Designing a minibinder against a PHP domain-containing protein

The target is a PHP domain-containing protein from the DPANN group.

Target sequence: MIDFVLNKNLIKYSKDFGFSNIYCIDDLRVVEGKNEKINRKAVEDKNNNLLYGLEKFGIKDKIHYRDSGLNQVLCKLAKKNNVKIGFSFSDVLNSNEEKSVILGRMVQNVKLCNKYKVDMIIGSFAKSKYEMKSGKDLVAFGKLIGMKKIWNEKIDSFFKDEGLMLKRIK

Starting binder, a 70-residue minibinder: GVSEADREFIRRVIRQYKELRGDDGPVDLDEFKAFARFINRILLPELDEDDVIAALIELAKEDFGFRFSN

A model of the two together, with the target as the first chain:
Amino acid sequence: MIDFVLNKNLIKYSKDFGFSNIYCIDDLRVVEGKNEKINRKAVEDKNNNLLYGLEKFGIKDKIHYRDSGLNQVLCKLAKKNNVKIGFSFSDVLNSNEEKSVILGRMVQNVKLCNKYKVDMIIGSFAKSKYEMKSGKDLVAFGKLIGMKKIWNEKIDSFFKDEGLMLKRIK
Amino acid sequence: GVSEADREFIRRVIRQYKELRGDDGPVDLDEFKAFARFINRILLPELDEDDVIAALIELAKEDFGFRFSN
């Protein structure tokens, strides 16, 4: 199993947390979700590997939880262009009073990804060691939110040598 | 203590547990306590373990009609 982090200094903890490899997103073609325009552009670009963290942005009103950050159009584009959808465990940890909204949006987005057969990643997306979780705990969380298949569960590398060369940001 | 925001999160967790289980039969209490310890450890690490276990069991019974066996 592999993980994704926001801090390259965490890569050294891979064995301690039961990962074959840990990748810092700064070295990858990865987009953090923000708004509809950014999210659509991310899934339209075949050079992007991953769009993640869709659930924490656009929280406006508890009565209007309709916008989870993902929809049928984005799922079809993500599937067509082989852009994976990533779920950030740290977004739940860091959400304080918004945990219920974020979890509900994650469950909805997982249902969409299952329906349209979009590849899903569960990762810590940690900034510090305290936000890291074991591979087994991340898989258990992914299953809790309804993932039928976790793309990064049974692989040792995100990309082989070719993928790493393609991911580098100049 | 367990805040109202934390109780709302726990209700969503219990809803997801019920949906994944898909069975209306009695829930093994020891297994459910193990689940509650997992939720505390990974999702609510700032809260006391006994408070999280008690809240999960209380809300599962009161709001979702769970029946527990030993």
């Amino acid at each position: 199993m592999i993980d994704f982090v926001l801090n390259k200094n965490l890569i050294k903890y891979s064995k301690d947390f039961g990962f074959s490899n840990i990748y810092c997103i700064d070295d990858l073609r990865v987009v953090e979700g923000k708004n509809e325009k950014i999210n659509r552009k991310a899934v339209e670009d075949k050079n992007n590997n991953l769009l993640y963290g869709l659930e924490k942005f656009g929280i406006k009103d508890k009565i209007h939880y309709r916008d989870s950050g993902l929809n049928q159009v984005l799922c079809k584009l993500a599937k067509k262009n082989n852009v994976k959808i990533g779920f950030s465990f740290s977004d739940v940890l860091n959400s304080n009073e918004e945990k219920s909204v974020i979890l509900g949006r994650m469950v909805q987005n997982v249902k969409l990804c299952n329906k349209y057969k979009v590849d899903m990643i569960i990762g810590s997306f940690a900034k510090s060691k305290y936000e890291m979780k074991s591979g087994k705990d991340l898989v258990a969380f992914g299953k809790l939110i309804g993932m039928k298949k976790i793309w990064n569960e049974k692989i040792d590398s995100f990309f082989k040598d070719e993928g790493l060369m393609l991911k580098r940001i100049k | 203590g367990v805040s109202e925001a934390d109780r709302e999160f726990i209700r969503r967790v219990i809803r997801q547990y019920k949906e994944l289980r898909g069975d209306d039969g009695p829930v093994d209490l020891d297994e459910f306590k193990a689940f509650a310890r997992f939720i505390n450890r990974i999702l609510l690490p700032e809260l006391d373990e006994d408070d999280v276990i008690a809240a999960l069991i209380e809300l599962a019974k009161e709001d979702f009609g769970f029946r527990f066996s030993n």

All structures here are computed models of target and binder together, and the binding outcomes are predictions drawn from them, not measurements.

The first variant makes the change L43D in the binder's second helix, where Leu43 rests against the target's Phe89, Val92 and Phe141. Should the binder carry L43D, its predicted affinity will fall steeply. The variant cannot be placed on the target with confidence, so its contacts are unknown. Burying a charged carboxylate among these hydrophobic side chains probably costs too much. The starting design remains the current lead.

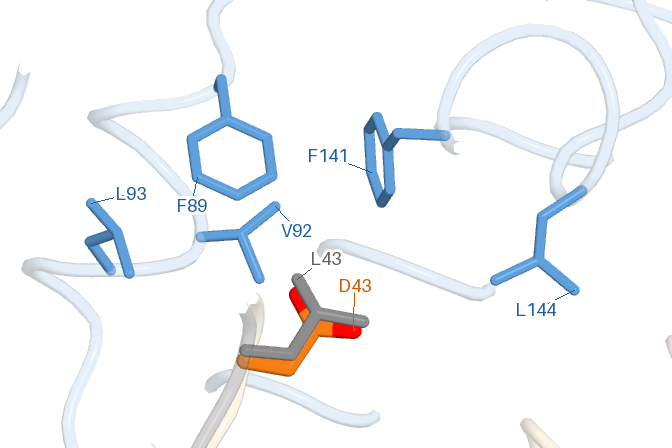
L43D laid onto the earlier design's pose near target Phe89, Val92 and Phe141, with the old side chain gray, the new one orange and target residues blue. Dashes in these pictures mark polar contacts in a single prediction; the text follows the consensus of the predictions, so the two can differ.

P45L alters the loop after the second helix, where the binder's Pro45 touches target Leu93. Set against the current lead, the P45L variant is predicted to be a much weaker binder. Leu45 only grazes the target's Leu93 and Lys133. Proline restricts the backbone, and it may hold this loop in a shape that leucine cannot maintain. Pro45 stays.

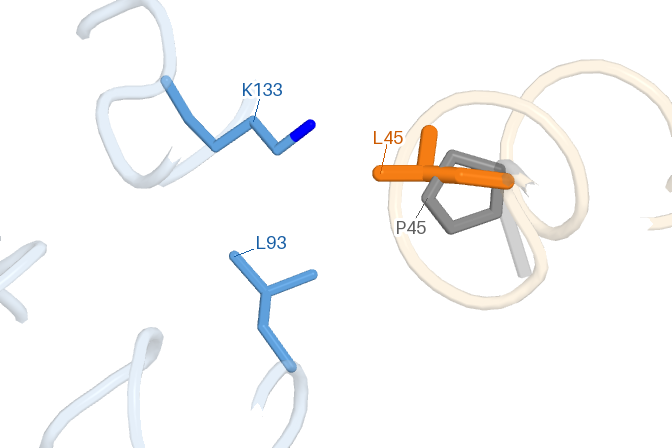
P45L beside target Leu93 and Lys133.

In the first helix, R12V replaces an arginine lying against target Leu103 and Gly104. Variant R12V behaves in the model as an improved binder. Val12 keeps Leu103 and meets target Ser100 in place of Gly104. Elsewhere, binder Gln16 gains target Ile145, while binder Phe38 loses target Asp137. A compact nonpolar side chain probably suits the surface around Leu103 better than a long, charged one. This variant becomes the current lead.

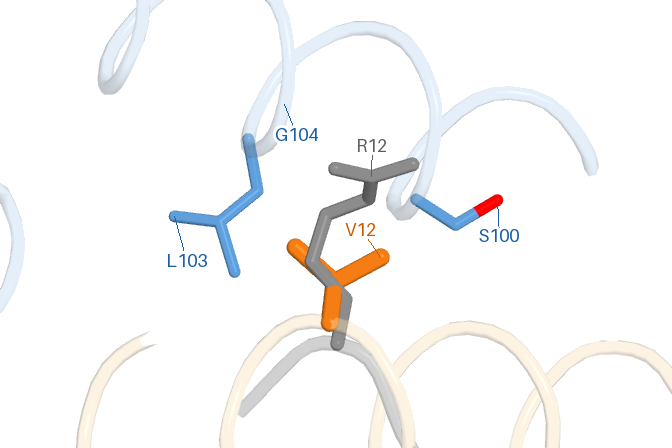
R12V with target Ser100, Leu103 and Gly104.

One helical turn along, Q16R replaces a glutamine that contacts target Val107, Leu144 and Ile145 and hydrogen-bonds to the backbone of Leu144. As a variant of the current lead, Q16R is expected to bind far more weakly. Arg16 retains the hydrogen bond and Val107 but no longer nestles against Leu144 and Ile145. The bond alone is evidently insufficient, and a longer, charged side chain may fit poorly here. Gln16 is retained.

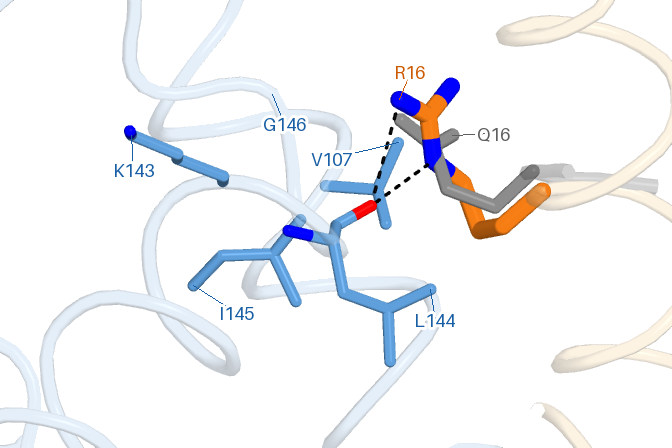
Q16R among target Val107, Leu144 and Ile145.

F9N changes a first-helix phenylalanine that spans target Val92, Lys99, Ser100 and Leu103. With F9N, the binder's computed affinity drops sharply. Asn9 hydrogen-bonds to the Ser100 backbone and still touches Lys99, but loses Val92 and Leu103. Binder Val13 and Phe38 gain contacts, while Val12 loses target Leu103 and Gln16 loses target Ile145. The new bond may not repay the cost of removing a polar amide from water, and asparagine also tends to destabilize helices. The change is dropped.

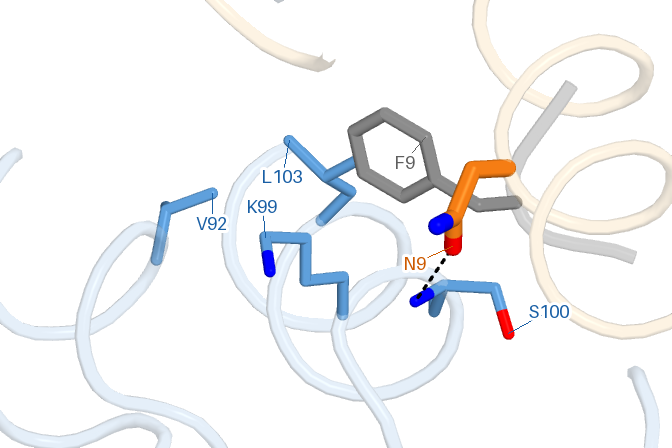
F9N facing target Val92, Lys99, Ser100 and Leu103.

Q16F returns to the glutamine that touches target Val107, Leu144 and Ile145 and bonds to the Leu144 backbone. Compared with the current lead, the Q16F variant is a far weaker binder in the prediction. The model finds no reliable placement for it. Phenylalanine cannot donate the hydrogen bond, and its ring may be too bulky. Taken with Q16R, this suggests that both glutamine's size and its neutral amide matter, and Gln16 stays.

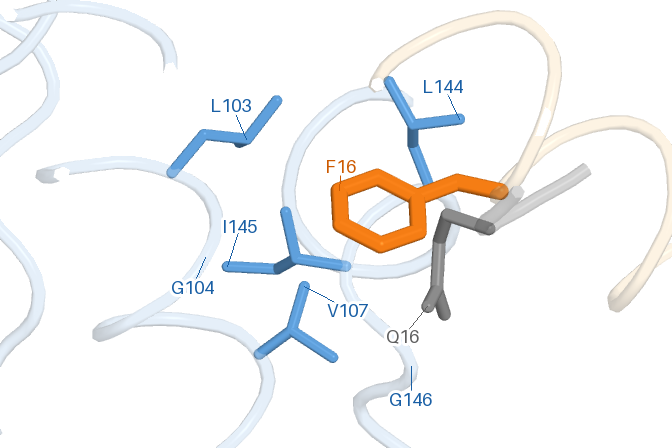
Q16F near target Val107, Leu144 and Ile145.

E8A shortens a glutamate in the first helix that lies against target Ser100. Variant E8A is predicted to behave much like the current lead. Ala8 makes only a glancing contact with Ser100, so the glutamate's packing and charge appear to contribute little. The lead is unchanged.

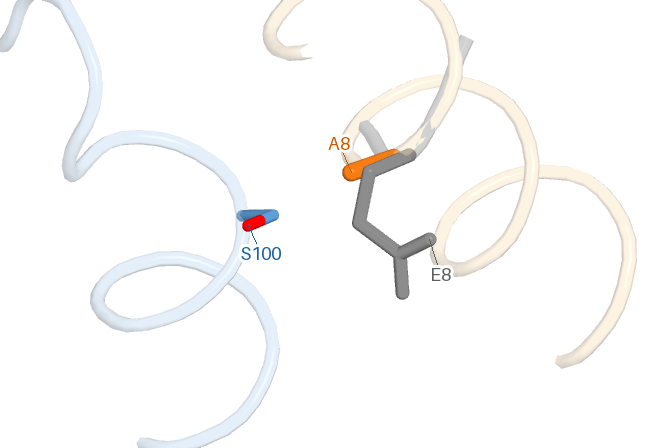
E8A next to target Ser100.

F9H substitutes histidine for the phenylalanine that covers target Val92, Lys99, Ser100 and Leu103. As a variant of the current lead, F9H is modeled as a much weaker binder. His9 touches Glu97, Lys99 and Ser100 and bonds to the Ser100 backbone, but gives up Val92 and Leu103. Binder Val13 gains target Leu144, while Gln16 loses target Ile145 and Leu43 loses both target Phe141 and a backbone hydrogen bond to Lys99. As with asparagine, a polar group seems to be poorly accommodated, and the change is discarded.

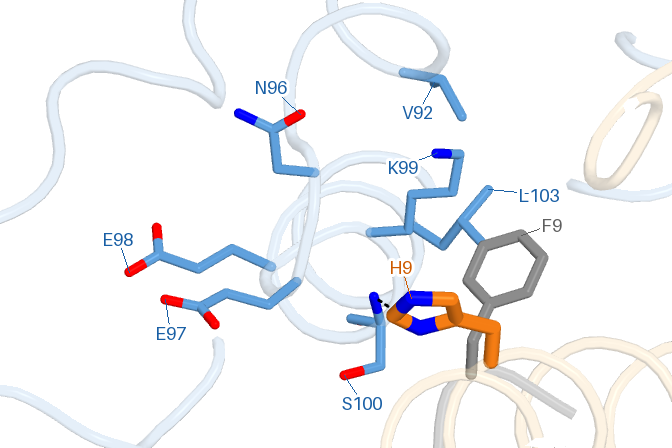
F9H with target Val92, Glu97, Lys99, Ser100 and Leu103.

F9A cuts the same phenylalanine, with its contacts to target Val92, Lys99, Ser100 and Leu103, down to a methyl group. Should the binder carry F9A, its predicted affinity will rise. Ala9 touches only Lys99 and Ser100. Binder Val13, Phe38 and Leu44 gain target Leu144, Asp137 and Lys99, respectively. Binder Glu8 slips away from Ser100, Gln16 loses Ile145, and Glu19 loses its salt bridge to target Lys111.

Asparagine and histidine also gave up Val92 and Leu103 and brought Val13 to Leu144, so those shifts cannot explain the difference. Alanine favors helices and buries no polar group, and its small size may let the helix settle more comfortably than phenylalanine allows. The F9A variant becomes the current lead.

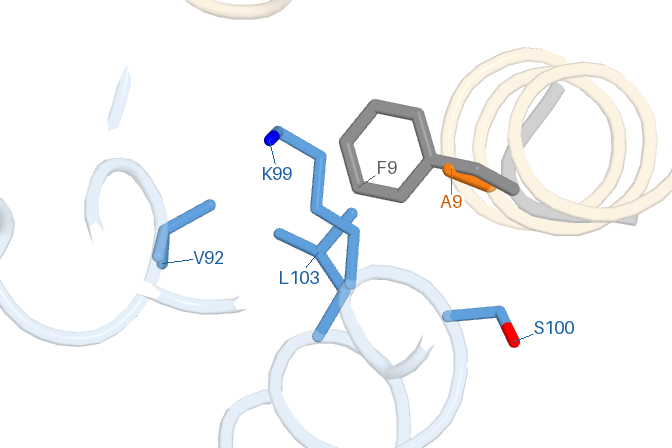
F9A opposite target Val92, Lys99, Ser100 and Leu103.

E8A+F38W changes both helices. Binder Glu8 now only brushes target Ser100, while Phe38 in the second helix rests on target Asp137 and Ala140. Set against the current lead, the E8A+F38W variant is predicted to be a stronger binder. Ala8 remains marginal. Trp38 hydrogen-bonds to Asp137 and lies across target Ala140, Phe141 and Leu144, its indole offering both an NH donor and a broad nonpolar face. Because E8A alone made little difference earlier, tryptophan is the likelier source of the gain. Both changes are carried forward.

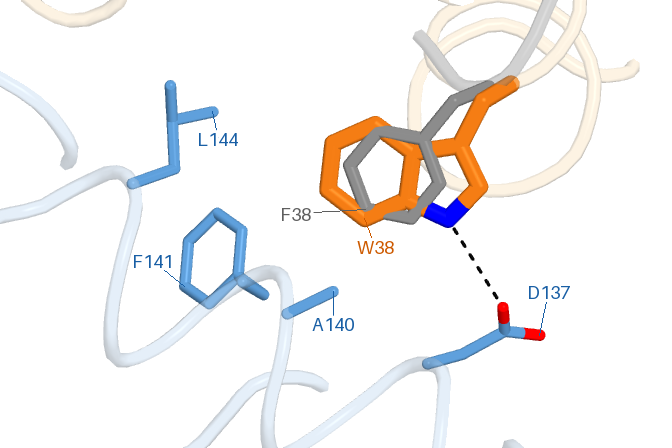
F38W against target Asp137, Ala140, Phe141 and Leu144.

I42L swaps in an isomer of the second-helix isoleucine that contacts target Phe89, Asp137 and Phe141. Variant I42L behaves in the model as roughly equivalent to the current lead. Leu42 keeps those partners and also reaches target Lys133. The site seems to accept either branching pattern in an aliphatic side chain of this size. Ile42 is kept.

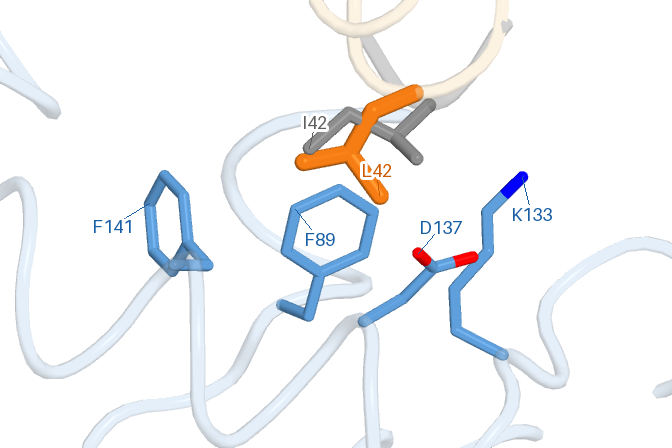
I42L among target Phe89, Lys133, Asp137 and Phe141.

Near the start of the first helix, D6M replaces an aspartate that scarcely reaches target Lys99. As a variant of the current lead, D6M is expected to be about equally effective. Met6 lies against target Asn96 and Lys99, and binder Leu43 regains Phe141 and its backbone bond to Lys99. These additions bring no clear benefit, and the contacts do not explain why. The change is not adopted.

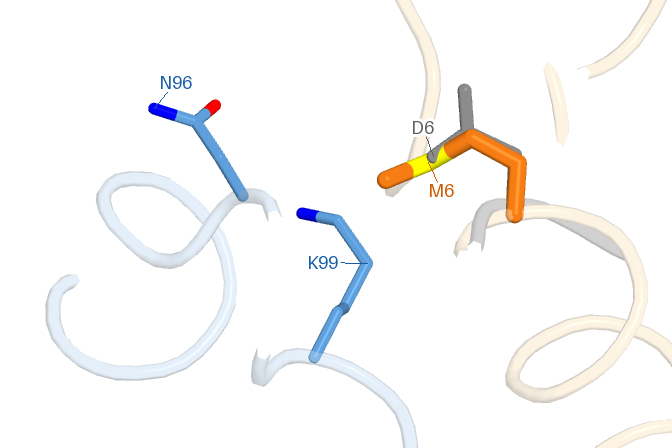
D6M beside target Asn96 and Lys99.

V13W+L20M alters two first-helix residues that both touch target Leu144. With this pair of changes, the binder's predicted affinity falls steeply. Trp13 keeps Leu144 and extends to target Lys99 and Leu103, Met20 still meets Leu144, and binder Leu43 gains target Phe141. The contacts alone do not account for the loss. Tryptophan may crowd the interface, or flexible methionine may pack less well than leucine, but their effects cannot be separated. Neither is kept.

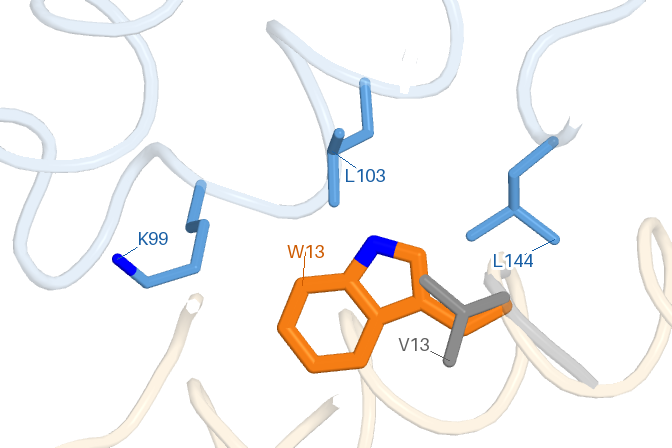
V13W with target Lys99, Leu103 and Leu144.

V12S puts a small polar residue in place of the valine that sits against target Ser100 and Leu103. Relative to the current lead, the V12S variant is computed to be a weaker binder. Ser12 retains only Leu103, and binder Ala9 also loses Ser100, although Pro45 gains target Leu93. Since valine outperforms both arginine and serine, the position probably needs some compact nonpolar bulk. Val12 stays.

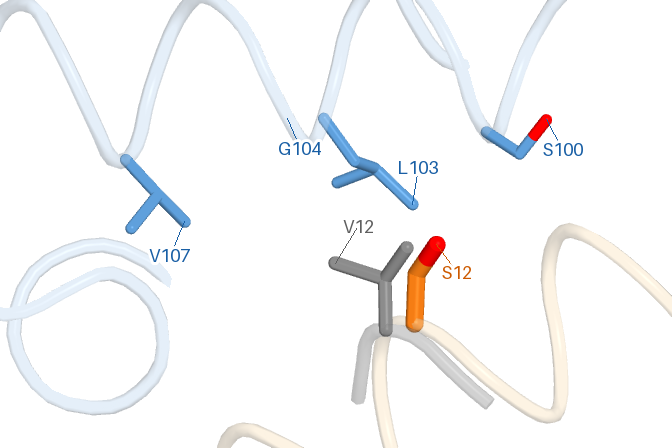
V12S near target Ser100 and Leu103.

I42Y+L43Y introduces neighboring tyrosines in the second helix. In the current lead, Ile42 contacts target Phe89, Asp137 and Phe141, and Leu43 contacts target Val92. Variant I42Y+L43Y behaves in the prediction as a severely compromised binder. No trustworthy arrangement of the complex emerges. Two large rings bearing hydroxyl groups may overfill this mostly hydrophobic patch, though either change could be responsible. The lead stands.

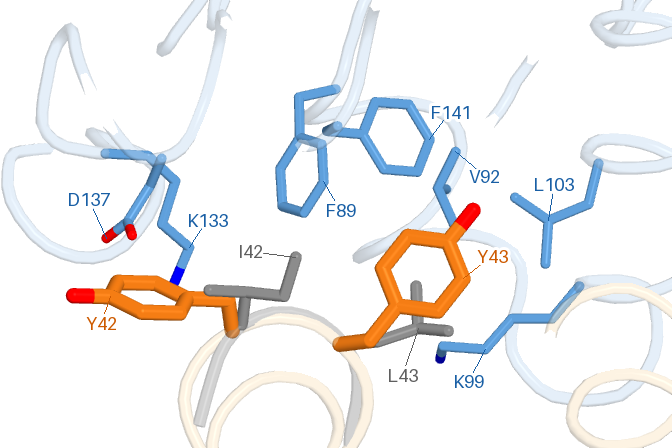
I42Y+L43Y laid onto the earlier design's pose near target Phe89, Val92, Asp137 and Phe141.

A8E restores the original glutamate in place of an alanine that just skims target Ser100. As a variant of the current lead, A8E is predicted to bind about equally well. Glu8 likewise makes little contact with Ser100. This reversal leaves F38W as the only difference from the previous lead, supporting tryptophan as the source of that improvement. Ala8 remains.

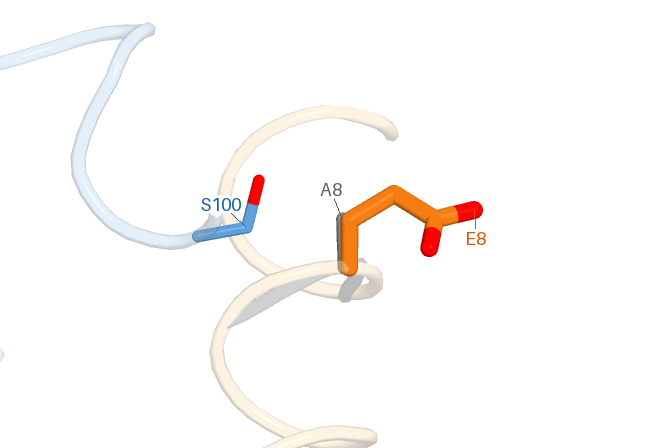
A8E beside target Ser100.

V12I+L43Y enlarges binder Val12, which touches target Ser100 and Leu103, and binder Leu43, which touches target Val92. Should the binder carry V12I+L43Y, its modeled affinity will fall sharply. Ile12 keeps valine's partners, while Tyr43 reaches target Lys99 and Leu103 as well as Val92. Binder Glu46 gains a salt bridge to Lys99, but Val13 loses target Leu144. Tyrosine may wedge the surfaces apart, which would fit the poor showing of I42Y+L43Y, but it is never tested alone and isoleucine may contribute. Both changes are discarded.

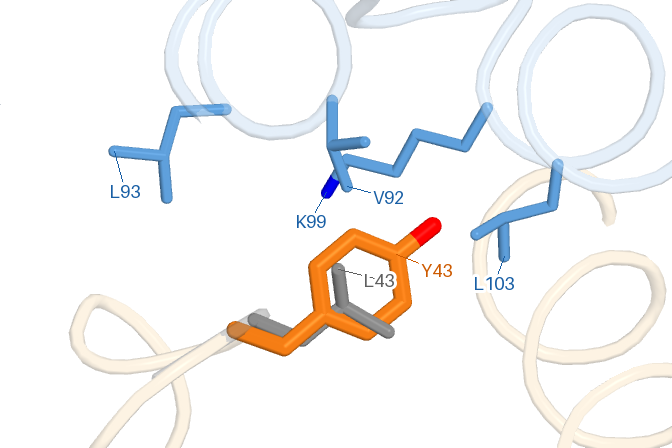
L43Y with target Val92, Lys99 and Leu103.

The best design overall carries E8A+F9A+R12V+F38W. It is predicted to bind far better than the starting design, and its interface is modeled with confidence.

Final sequence: GVSEADRAAIRVVIRQYKELRGDDGPVDLDEFKAFARWINRILLPELDEDDVIAALIELAKEDFGFRFSN

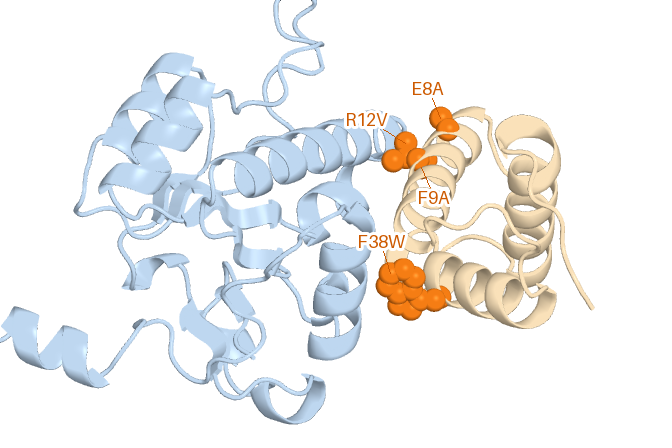
The whole final complex, with the target pale blue, the binder pale orange and the side chains that differ from the start as orange spheres.

Against this target, the predictions favor two helices presenting closely fitted, mostly nonpolar side chains. On the binder's first helix, they favor alanine at position 9, facing target Lys99 and Ser100, and valine at 12, facing Ser100 and Leu103. Glutamine is preferred at 16, where it meets Val107 and Leu144 and bonds to the Leu144 backbone. The target's Leu144 is a hub, also contacted by binder Val13, Leu20, Phe35 and Trp38.

On the second helix, the predictions favor tryptophan at 38, which combines hydrophobic packing with a hydrogen bond to target Asp137. Binder Arg41 forms a salt bridge to the same aspartate, though it is never varied. Isoleucine or leucine suits position 42 against Phe89 and Phe141, leucine suits 43 against Val92, and proline is preferred to leucine in the loop at 45. Positions 6 and 8 tolerate the changes tried.

The predictions argue against polar residues at 9 and 12, arginine or phenylalanine at 16, and aspartate at 43. They also disfavor the combinations containing Trp13 or Tyr43, although the individual effects are unresolved. Extra contacts alone do not ensure better predicted binding, and side chains that match the size and polarity of their sites fare best.